# Designing a nanobody against ribonuclease VapC

Target, bacterial ribonuclease VapC: MMHYVDTSALVKLVSLEAETGAMVAWAQSGVEVATSDISRTELMRAVRRADPALAERARDLLQRLTLITVTADVCDAAGRLDPPELRSLVAIHLSAALQLGDDLESVVTYDERLGAAARLLGIPVSAPG

Starting nanobody, numbered sequentially along the chain: QVQLQESGGGLVQAGGSLRLSCAASGSFSSATIVGWYRQAPGKEREQVAGIDDSGNTLYADSVKGRFTISRDNDTVYLQMNSLKPEDTAVYYCAAYEFPGSRTKLLKQYWGQGTQVTVSS

Backbone model:
């Protein structure tokens, strides 16, 4: 039972934000968490913009996650996702989440566009808060 | 294993002040975020303040300007000024750190709670 967590949700576990308590409580429920290789880039860049002192925490978080490899097939599938207005990195997150197949329980995101696209595909979406 | 202990609760008149303390017995194995939570009778537990290892702080809107969270080594404090009857609750300290297990992202520790009662 895997949950795909994008960068908007991961940042709540690294930076102290209003949603951090809810994200921590959700994570404590014994869920298994996956994300993609794009999160190595996105999370570190977001943290460096917000507070560089948190960079070590971001690295530690990423080491605890299942990271889905962004292969050519993932990229090709991302290129075909609806709607065509999805930003590329959002589409890659969704394509990577879909690689989990029947093991995918939900997408956890605070990004409205990723959430909407996931819902169109019938994937449960949450933003603990 | 880390244990958290709150202290400093009690009865205080409206407009008064209290200072809560949260002390950890033991050492965390990684970076932590420490938060203060409260639960009034018949209500859900809510976060009132948090602080991380870098000193970044967060406050619930209901306590901004009245409460101050601070950290001195392994002790975290919540200074509560201008207390109102609505602040009456059991106050809990919680800490979060990354665990070694892949089945849990964070390891969470809770204190036993300390009662704060604000009389009018």
């Amino acid at each position: 039972m895997m949950h795909y967590v994008d960068t908007s949700a991961l940042v709540k576990l690294v930076s102290l934000e209003a949603e951090t308590g809810a994200m921590v409580a959700w994570a404590q429920s014994g869920v298994e968490v996956a994300t993609s290789d794009i999160s190595r880039t996105e999370l570190m860049r977001a943290v460096r913009r917000a507070d560089p002192a948190l960079a070590e925490r971001a690295r530690d978080l990423l080491q605890r996650l299942t990271l889905i490899t962004v292969t050519a097939d993932v990229c090709d599938a991302a290129g075909r996702l609806d709607p065509p207005e999805l930003r590329s990195l959002v589409a890659i997150h969704l394509s990577a989440a879909l690689q989990l197949g029947d093991d995918l329980e939900s997408v956890v995101t605070y990004d409205e566009r990723l959430g909407a696209a996931a819902r169109l595909l019938g994937i449960p979406v949450s933003a603990p808060g | 294993q880390v244990q958290l202990q709150e202290s400093g609760g009690g009865l205080v008149q409206a407009g008064g002040s209290l200072r809560l303390s949260c002390a950890a017995s033991g050492s965390f194995s990684s970076a932590t975020i420490v938060g203060w939570y409260r639960q009034a009778p018949g209500k859900e537990r809510e976060q009132v303040a948090g602080i991380d290892d870098s000193g970044n702080t967060l406050y619930a809107d209901s306590v901004k300007g009245r409460f101050t969270i601070s950290r001195d080594n392994d002790t975290v404090y919540l200074q509560m000024n201008s207390l109102k009857p609505e602040d009456t609750a059991v106050y809990y300290c919680a800490a979060y750190e990354f665990p070694g297990s892949r089945t849990k992202l964070l390891k969470q520790y809770w204190g036993q709670g300390t009662q704060v009662t604000v009389s009018s």

All structures and binding outcomes here are computed predictions, not laboratory measurements.

## Trial 1

Is the binder predicted to be weaker or stronger with Tyr96 to Trp?

Prediction: Weaker. Tyr96, in the binder's CDR3 loop, rests against target Val24. With tryptophan, the binder cannot be placed reliably on the target, which suggests that the larger ring fits poorly.

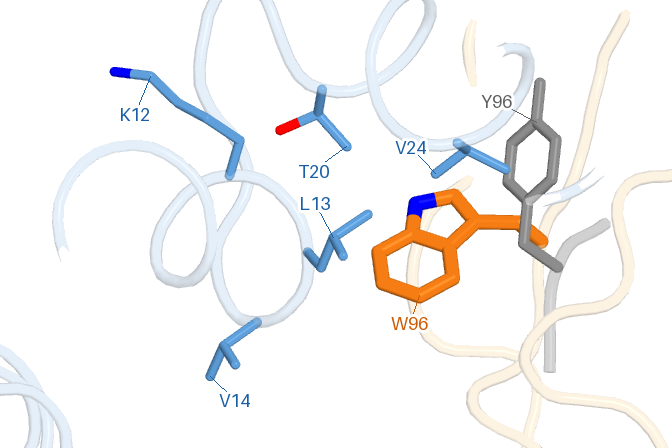
Tyr96 to Trp, with the old side chain in gray, the new one in orange, and target residues including Leu13, Thr20 and Val24 in blue. The close-ups each come from a single predicted structure, whose polar contacts are dashed; the text counts only contacts that most of the models share.

## Trial 2

Is Asp52 to Gly predicted to improve on the working design?

Prediction: No, a step backward. This CDR2 aspartate only grazes target Leu16 and Leu54, yet the glycine variant has no dependable binding position. Such light contacts do not explain the loss, though glycine may loosen the loop.

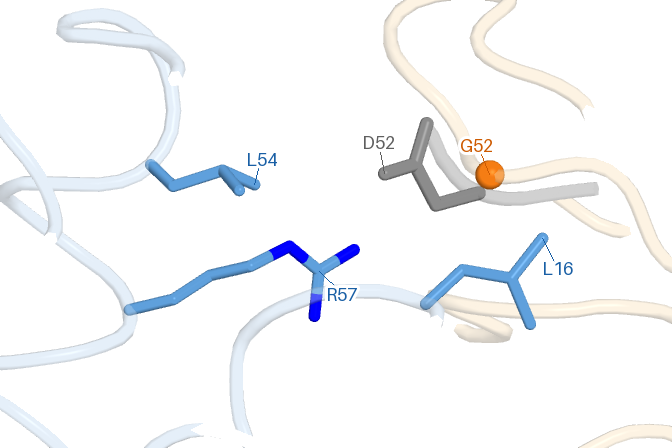
Asp52 to Gly, with target Leu16, Leu54 and Arg57.

## Trial 3

Does Gln108 to His compromise predicted binding?

Prediction: Yes, it does. Gln108 in CDR3 lies against target Gln28. With histidine, no convincing complex emerges, perhaps because a rigid ring adapts less readily than glutamine's flexible chain.

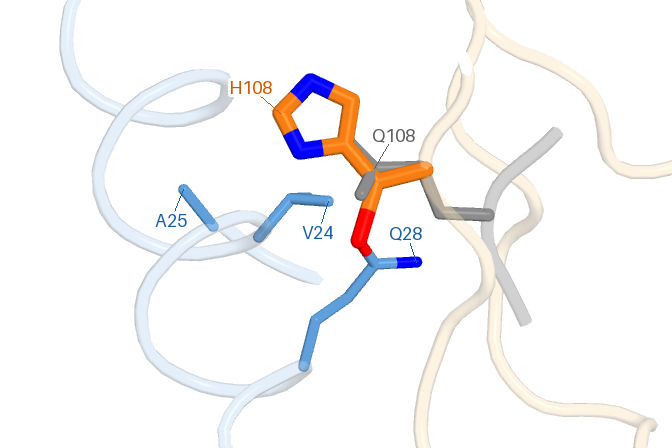
Gln108 to His, with target Val24, Ala25 and Gln28.

## Trial 4

What does Pro99 to Asp do to predicted affinity?

Prediction: It leaves it about unchanged. Either residue at this CDR3 position makes a backbone hydrogen bond to target Arg64, and the added negative charge yields no salt bridge. Elsewhere, binder Leu58 loses contact with target Ala18. Proline stays.

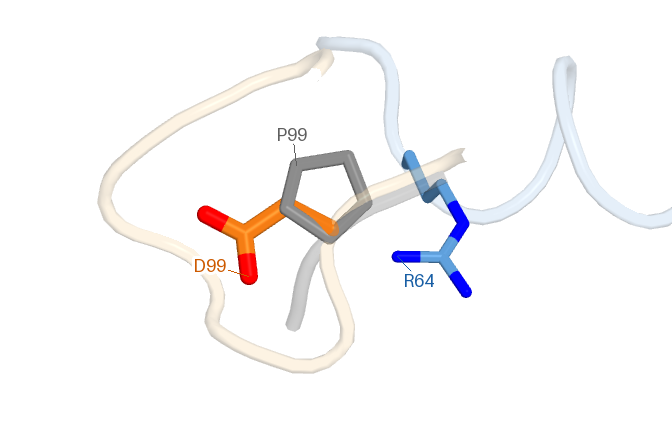
Pro99 to Asp, with target Arg64.

## Trial 5

Does Leu106 to His make modelled binding weaker or stronger?

Prediction: Weaker. Leu106 in CDR3 makes a hydrophobic contact with target Val24. Histidine leaves the binder's placement uncertain, probably because a polar ring is a poor partner for valine.

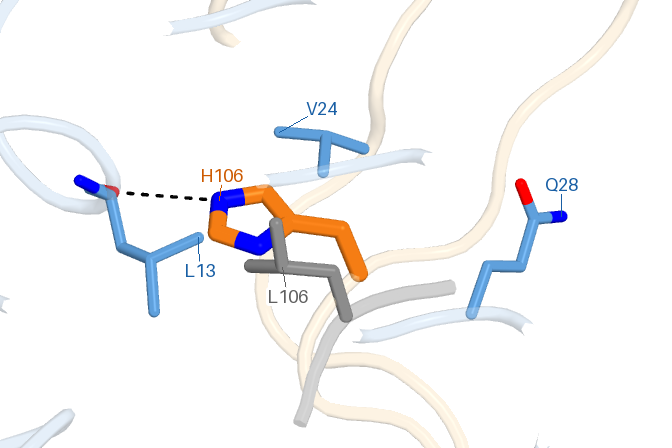
Leu106 to His, with target Leu13, Val24 and Gln28.

## Trial 6

Would Ile33 to Asp be expected to improve the working design?

Prediction: No, it is a setback. Ile33 in CDR1 sits against target Leu16 and Arg57. Aspartate could in principle pair with the arginine, but no reliable complex is predicted. Burying a charge beside leucine may cost too much.

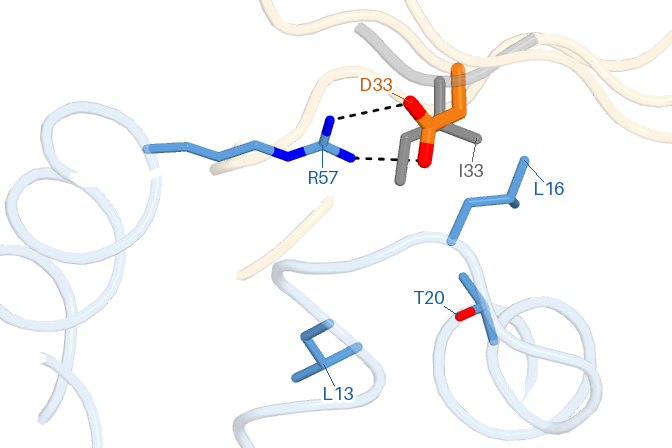
Ile33 to Asp, with target residues including Leu16 and Arg57.

## Trial 7

Does Gln108 to Tyr compromise computed binding?

Prediction: Yes. Glutamine's contact with target Gln28 gives way to an uncertain binding arrangement, as it did with histidine. Aromatic rings seem to suit this position poorly. The starting sequence remains the working design.

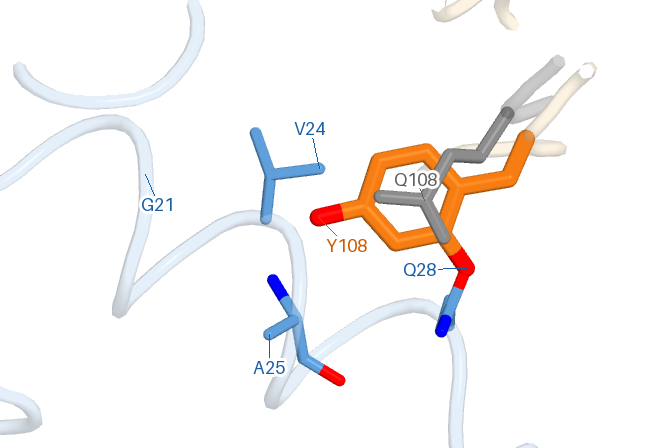
Gln108 to Tyr, with target Gly21, Val24, Ala25 and Gln28.

## Trial 8

How does Leu106 to Val affect predicted affinity?

Prediction: It raises it. Valine keeps the contact with target Val24 and adds Ala27. Nearby, binder Gln108 gains packing against target Val24 and a backbone hydrogen bond to Gln28. A shorter side chain that is still hydrophobic may let CDR3 settle closer to this helix. Val106 enters the working design.

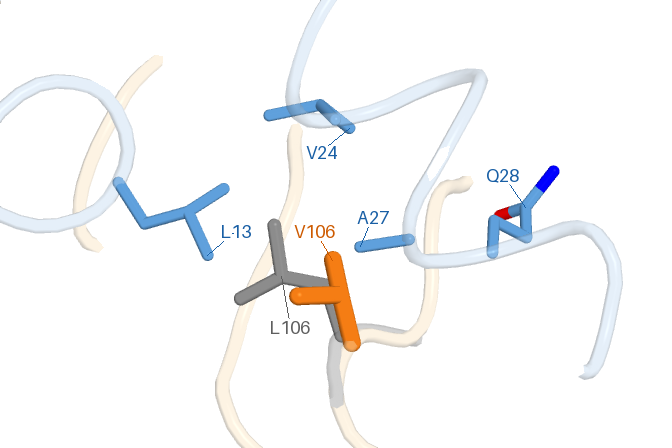
Leu106 to Val, with target Leu13, Val24, Ala27 and Gln28.

## Trial 9

Is predicted binding weaker or stronger with Pro99 to Ser?

Prediction: Stronger. The backbone hydrogen bond to target Arg64 persists, so the contacts do not explain the gain. Aspartate brought no benefit here in the earlier design, suggesting that simply removing proline is not enough. Ser99 is kept.

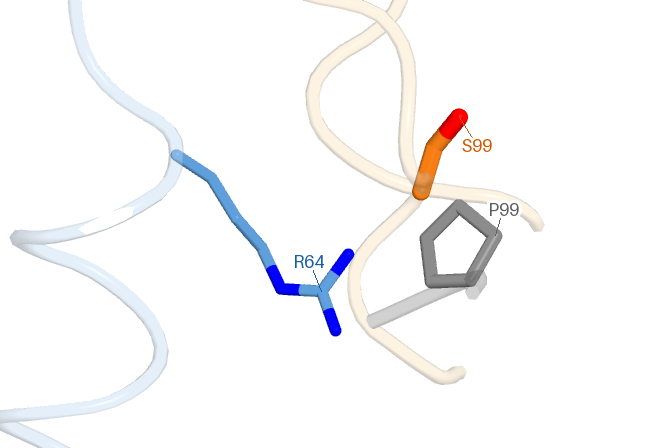
Pro99 to Ser, with target Arg64.

## Trial 10

Is Asp53 to Ser a predicted improvement on the working design?

Prediction: Yes, an improvement. Asp53 in CDR2 has no consistent contact with the target, and serine only brushes target Leu54. That hardly accounts for the gain, but shedding a negative charge may help a loop that faces target Asp51. Ser53 is carried forward.

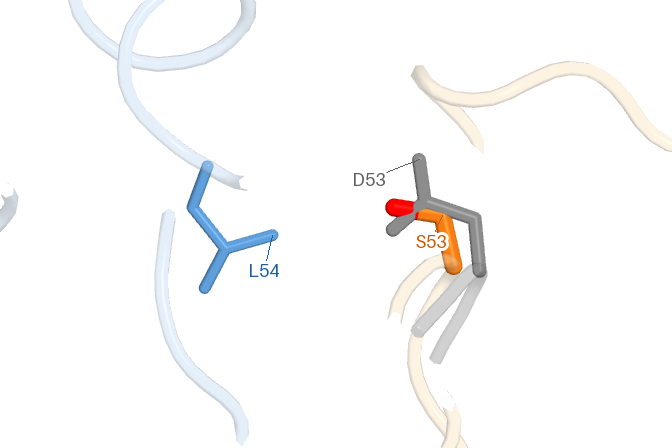
Asp53 to Ser, with target Leu54.

## Trial 11

Does Ser54 to Leu compromise modelled binding?

Prediction: Yes, it weakens it. Binder Ser54 in CDR2 hydrogen-bonds to target Asp51 and touches target Leu54. Leucine meets target Ala53 and Leu54 but gives up the bond, which may matter more. Binder Val106 also trades target Val24 and Gln28 for Leu13.

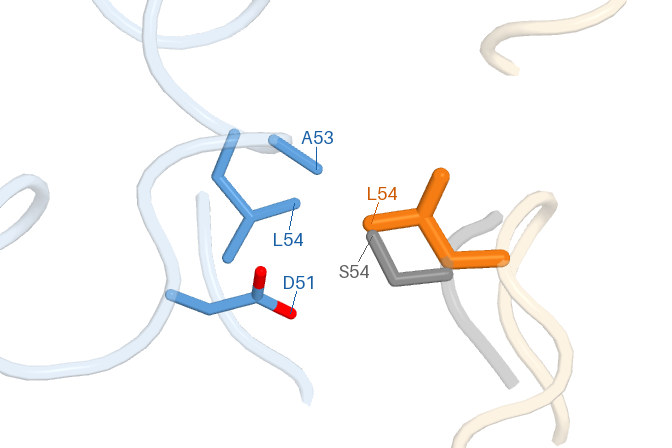
Ser54 to Leu, with target Asp51, Ala53 and Leu54.

## Trial 12

What does Ser30 to Asn do to computed affinity?

Prediction: It leaves it much the same. Ser30 in CDR1 has no lasting target contact, and asparagine only skims target Arg57. Binder Ile33 shifts from target Arg57 to Leu16. Position 30 appears peripheral, and serine stays.

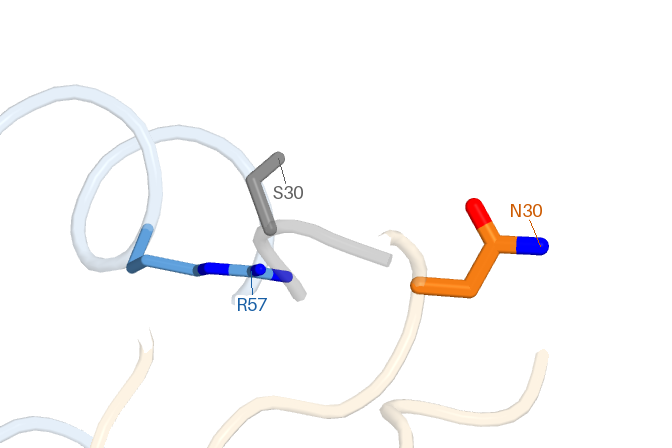
Ser30 to Asn, with target Arg57 and the old binder overlaid on the new pose.

## Trial 13

Is the binder expected to be weaker or stronger with Gln108 to Leu?

Prediction: Neither. In the working design, Gln108 touches target Val24 and hydrogen-bonds to Gln28. Leucine loses the hydrogen bonding but packs against both residues, which may compensate. Binder Ile33 also loses its contact with target Arg57. Glutamine is retained.

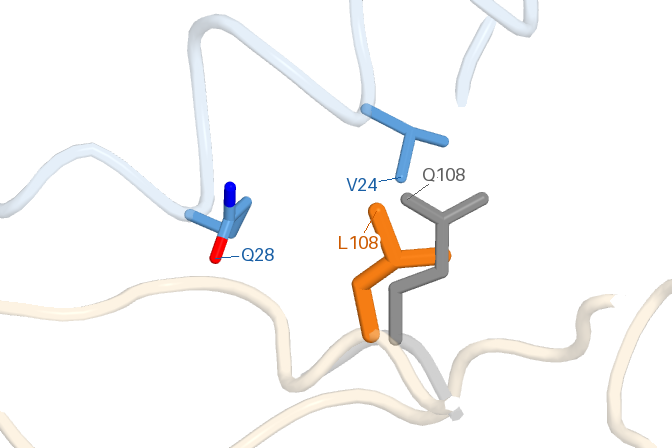
Gln108 to Leu, with target Val24 and Gln28.

## Trial 14

Is Phe98 to Asp predicted to improve the working design?

Prediction: No, a large step backward. Phe98 in CDR3 nestles among target Leu13, Arg57, Asp60, Leu61 and Arg64. Aspartate forms a salt bridge with Arg64, but loses most of that packing and brings its negative charge close to Asp60.

Binder Arg102 gains contact with target Arg64, while binder Tyr96, Ser99 and Leu105 lose their hydrogen bonds to target Leu13, Arg64 and Ala27, respectively. The ring therefore seems to anchor much of the loop.

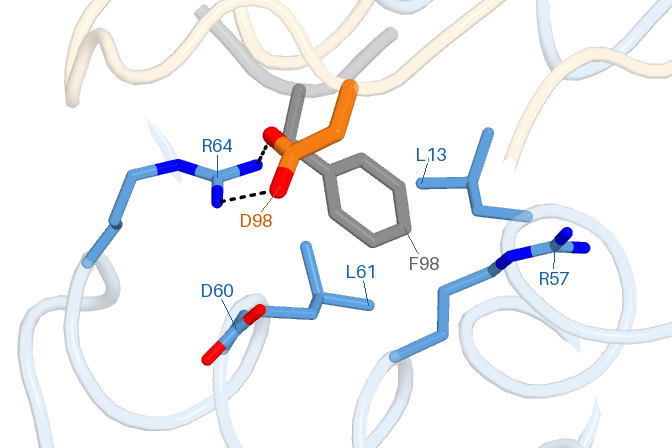
Phe98 to Asp, with target Leu13, Arg57, Asp60, Leu61 and Arg64.

## Trial 15

Does Val106 to Asn compromise predicted binding?

Prediction: Yes, severely. Valine fits against target Val24, Ala27 and Gln28, whereas the asparagine variant finds no credible placement. Since the two are similar in size and histidine also fared poorly, polarity is the likely problem.

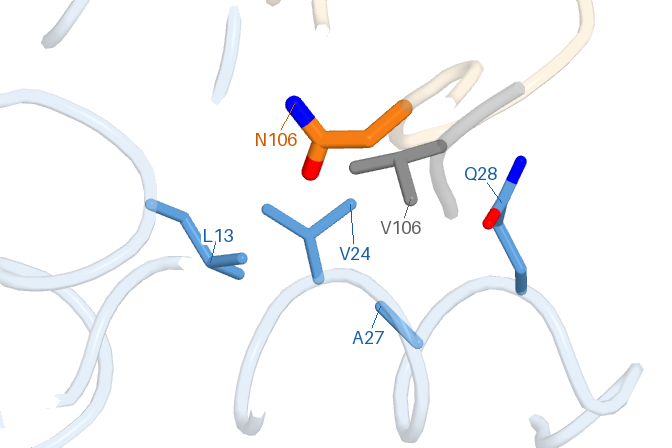
Val106 to Asn, with target Leu13, Val24, Ala27 and Gln28.

## Trial 16

What does Leu58 to Ala do to expected affinity?

Prediction: It lowers it. Both residues reach target Leu16 from CDR2, but alanine offers less hydrophobic surface. Binder Ala31 loses its backbone hydrogen bond to target Arg57, and binder Ile33 moves from Arg57 to Leu16. Leucine's bulk may help hold CDR1 in position.

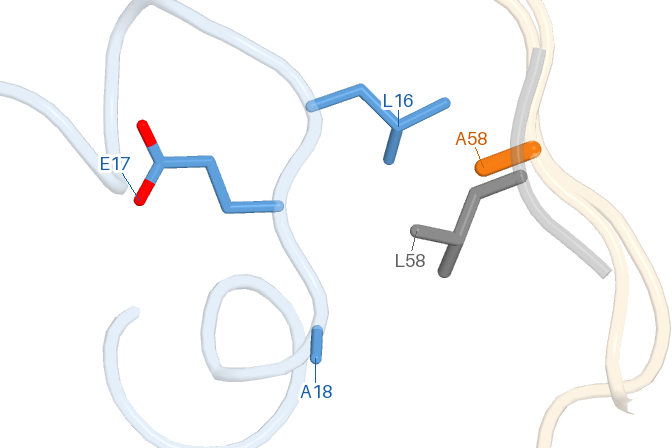
Leu58 to Ala, with target Leu16, Glu17 and Ala18.

## Trial 17

Is computed binding weaker or stronger with Phe98 to Trp?

Prediction: Weaker. Tryptophan keeps phenylalanine's packing partners and adds target Val14. It bonds to the backbone of target Arg57, but the backbone hydrogen bond to Arg64 is lost. Despite its wider reach, the larger ring may distort the fit.

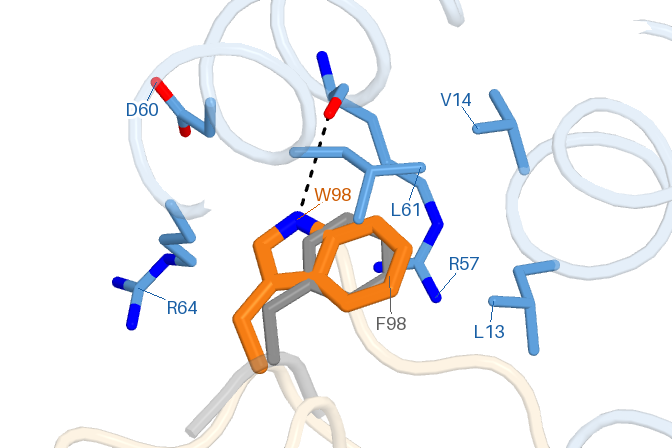
Phe98 to Trp, with target residues including Val14, Arg57 and Arg64.

## Trial 18

Is Gly100 to Glu expected to improve on the working design?

Prediction: No, it is roughly equal. Both residues at this CDR3 position make only glancing contact with target Arg64. Glutamate forms no salt bridge, perhaps because it stays exposed to water. Glycine remains.

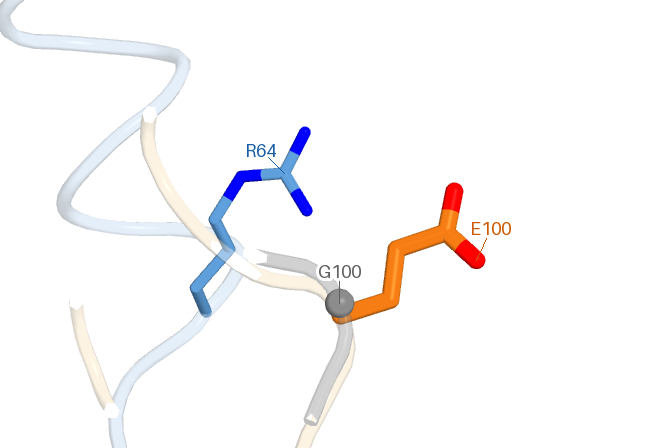
Gly100 to Glu, with target Arg64.

## Which design comes out best?

The best design carries Leu106 to Val, Pro99 to Ser and Asp53 to Ser. It is predicted to bind far better than the starting nanobody, with moderate confidence in the modelled interface.

Final sequence: QVQLQESGGGLVQAGGSLRLSCAASGSFSSATIVGWYRQAPGKEREQVAGIDSSGNTLYADSVKGRFTISRDNDTVYLQMNSLKPEDTAVYYCAAYEFSGSRTKLVKQYWGQGTQVTVSS

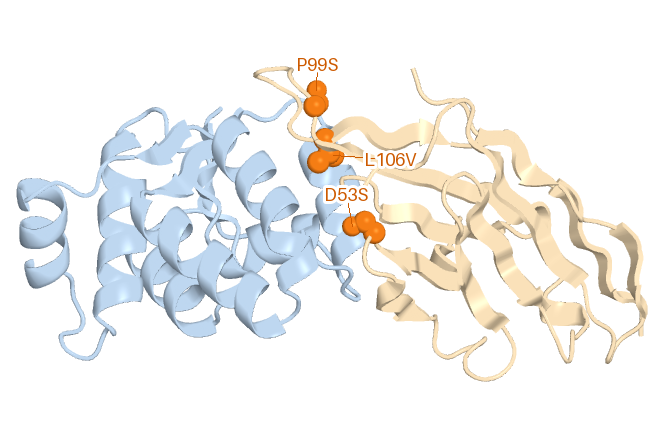
The final complex, with the target in pale blue, the binder in pale orange and the side chains that differ from the start as orange spheres.

## What does this target want from a binder?

The predictions favor a CDR3 whose hydrophobic side chains are sized to fit the target's helices. Binder Phe98, between target Leu13 and the helix bearing Arg57 to Arg64, and binder Val106, against target Val24 and Ala27, appear to matter most. Tyrosine is preferred to tryptophan at binder position 96, serine does best at 99, and 108 accepts glutamine or leucine.

In the other loops, the predictions favor hydrophobic Ile33 and Leu58 near target Arg57 and Leu16. They also favor keeping binder Asp52, placing a small neutral serine at 53, and preserving the hydrogen bond from binder Ser54 to target Asp51.

They argue against polar residues at binder position 106, aspartate at 33 or 98, tryptophan at 96 or 98, and aromatic rings at 108. Adding an acidic side chain near target Arg64 brings no predicted gain at any position tried.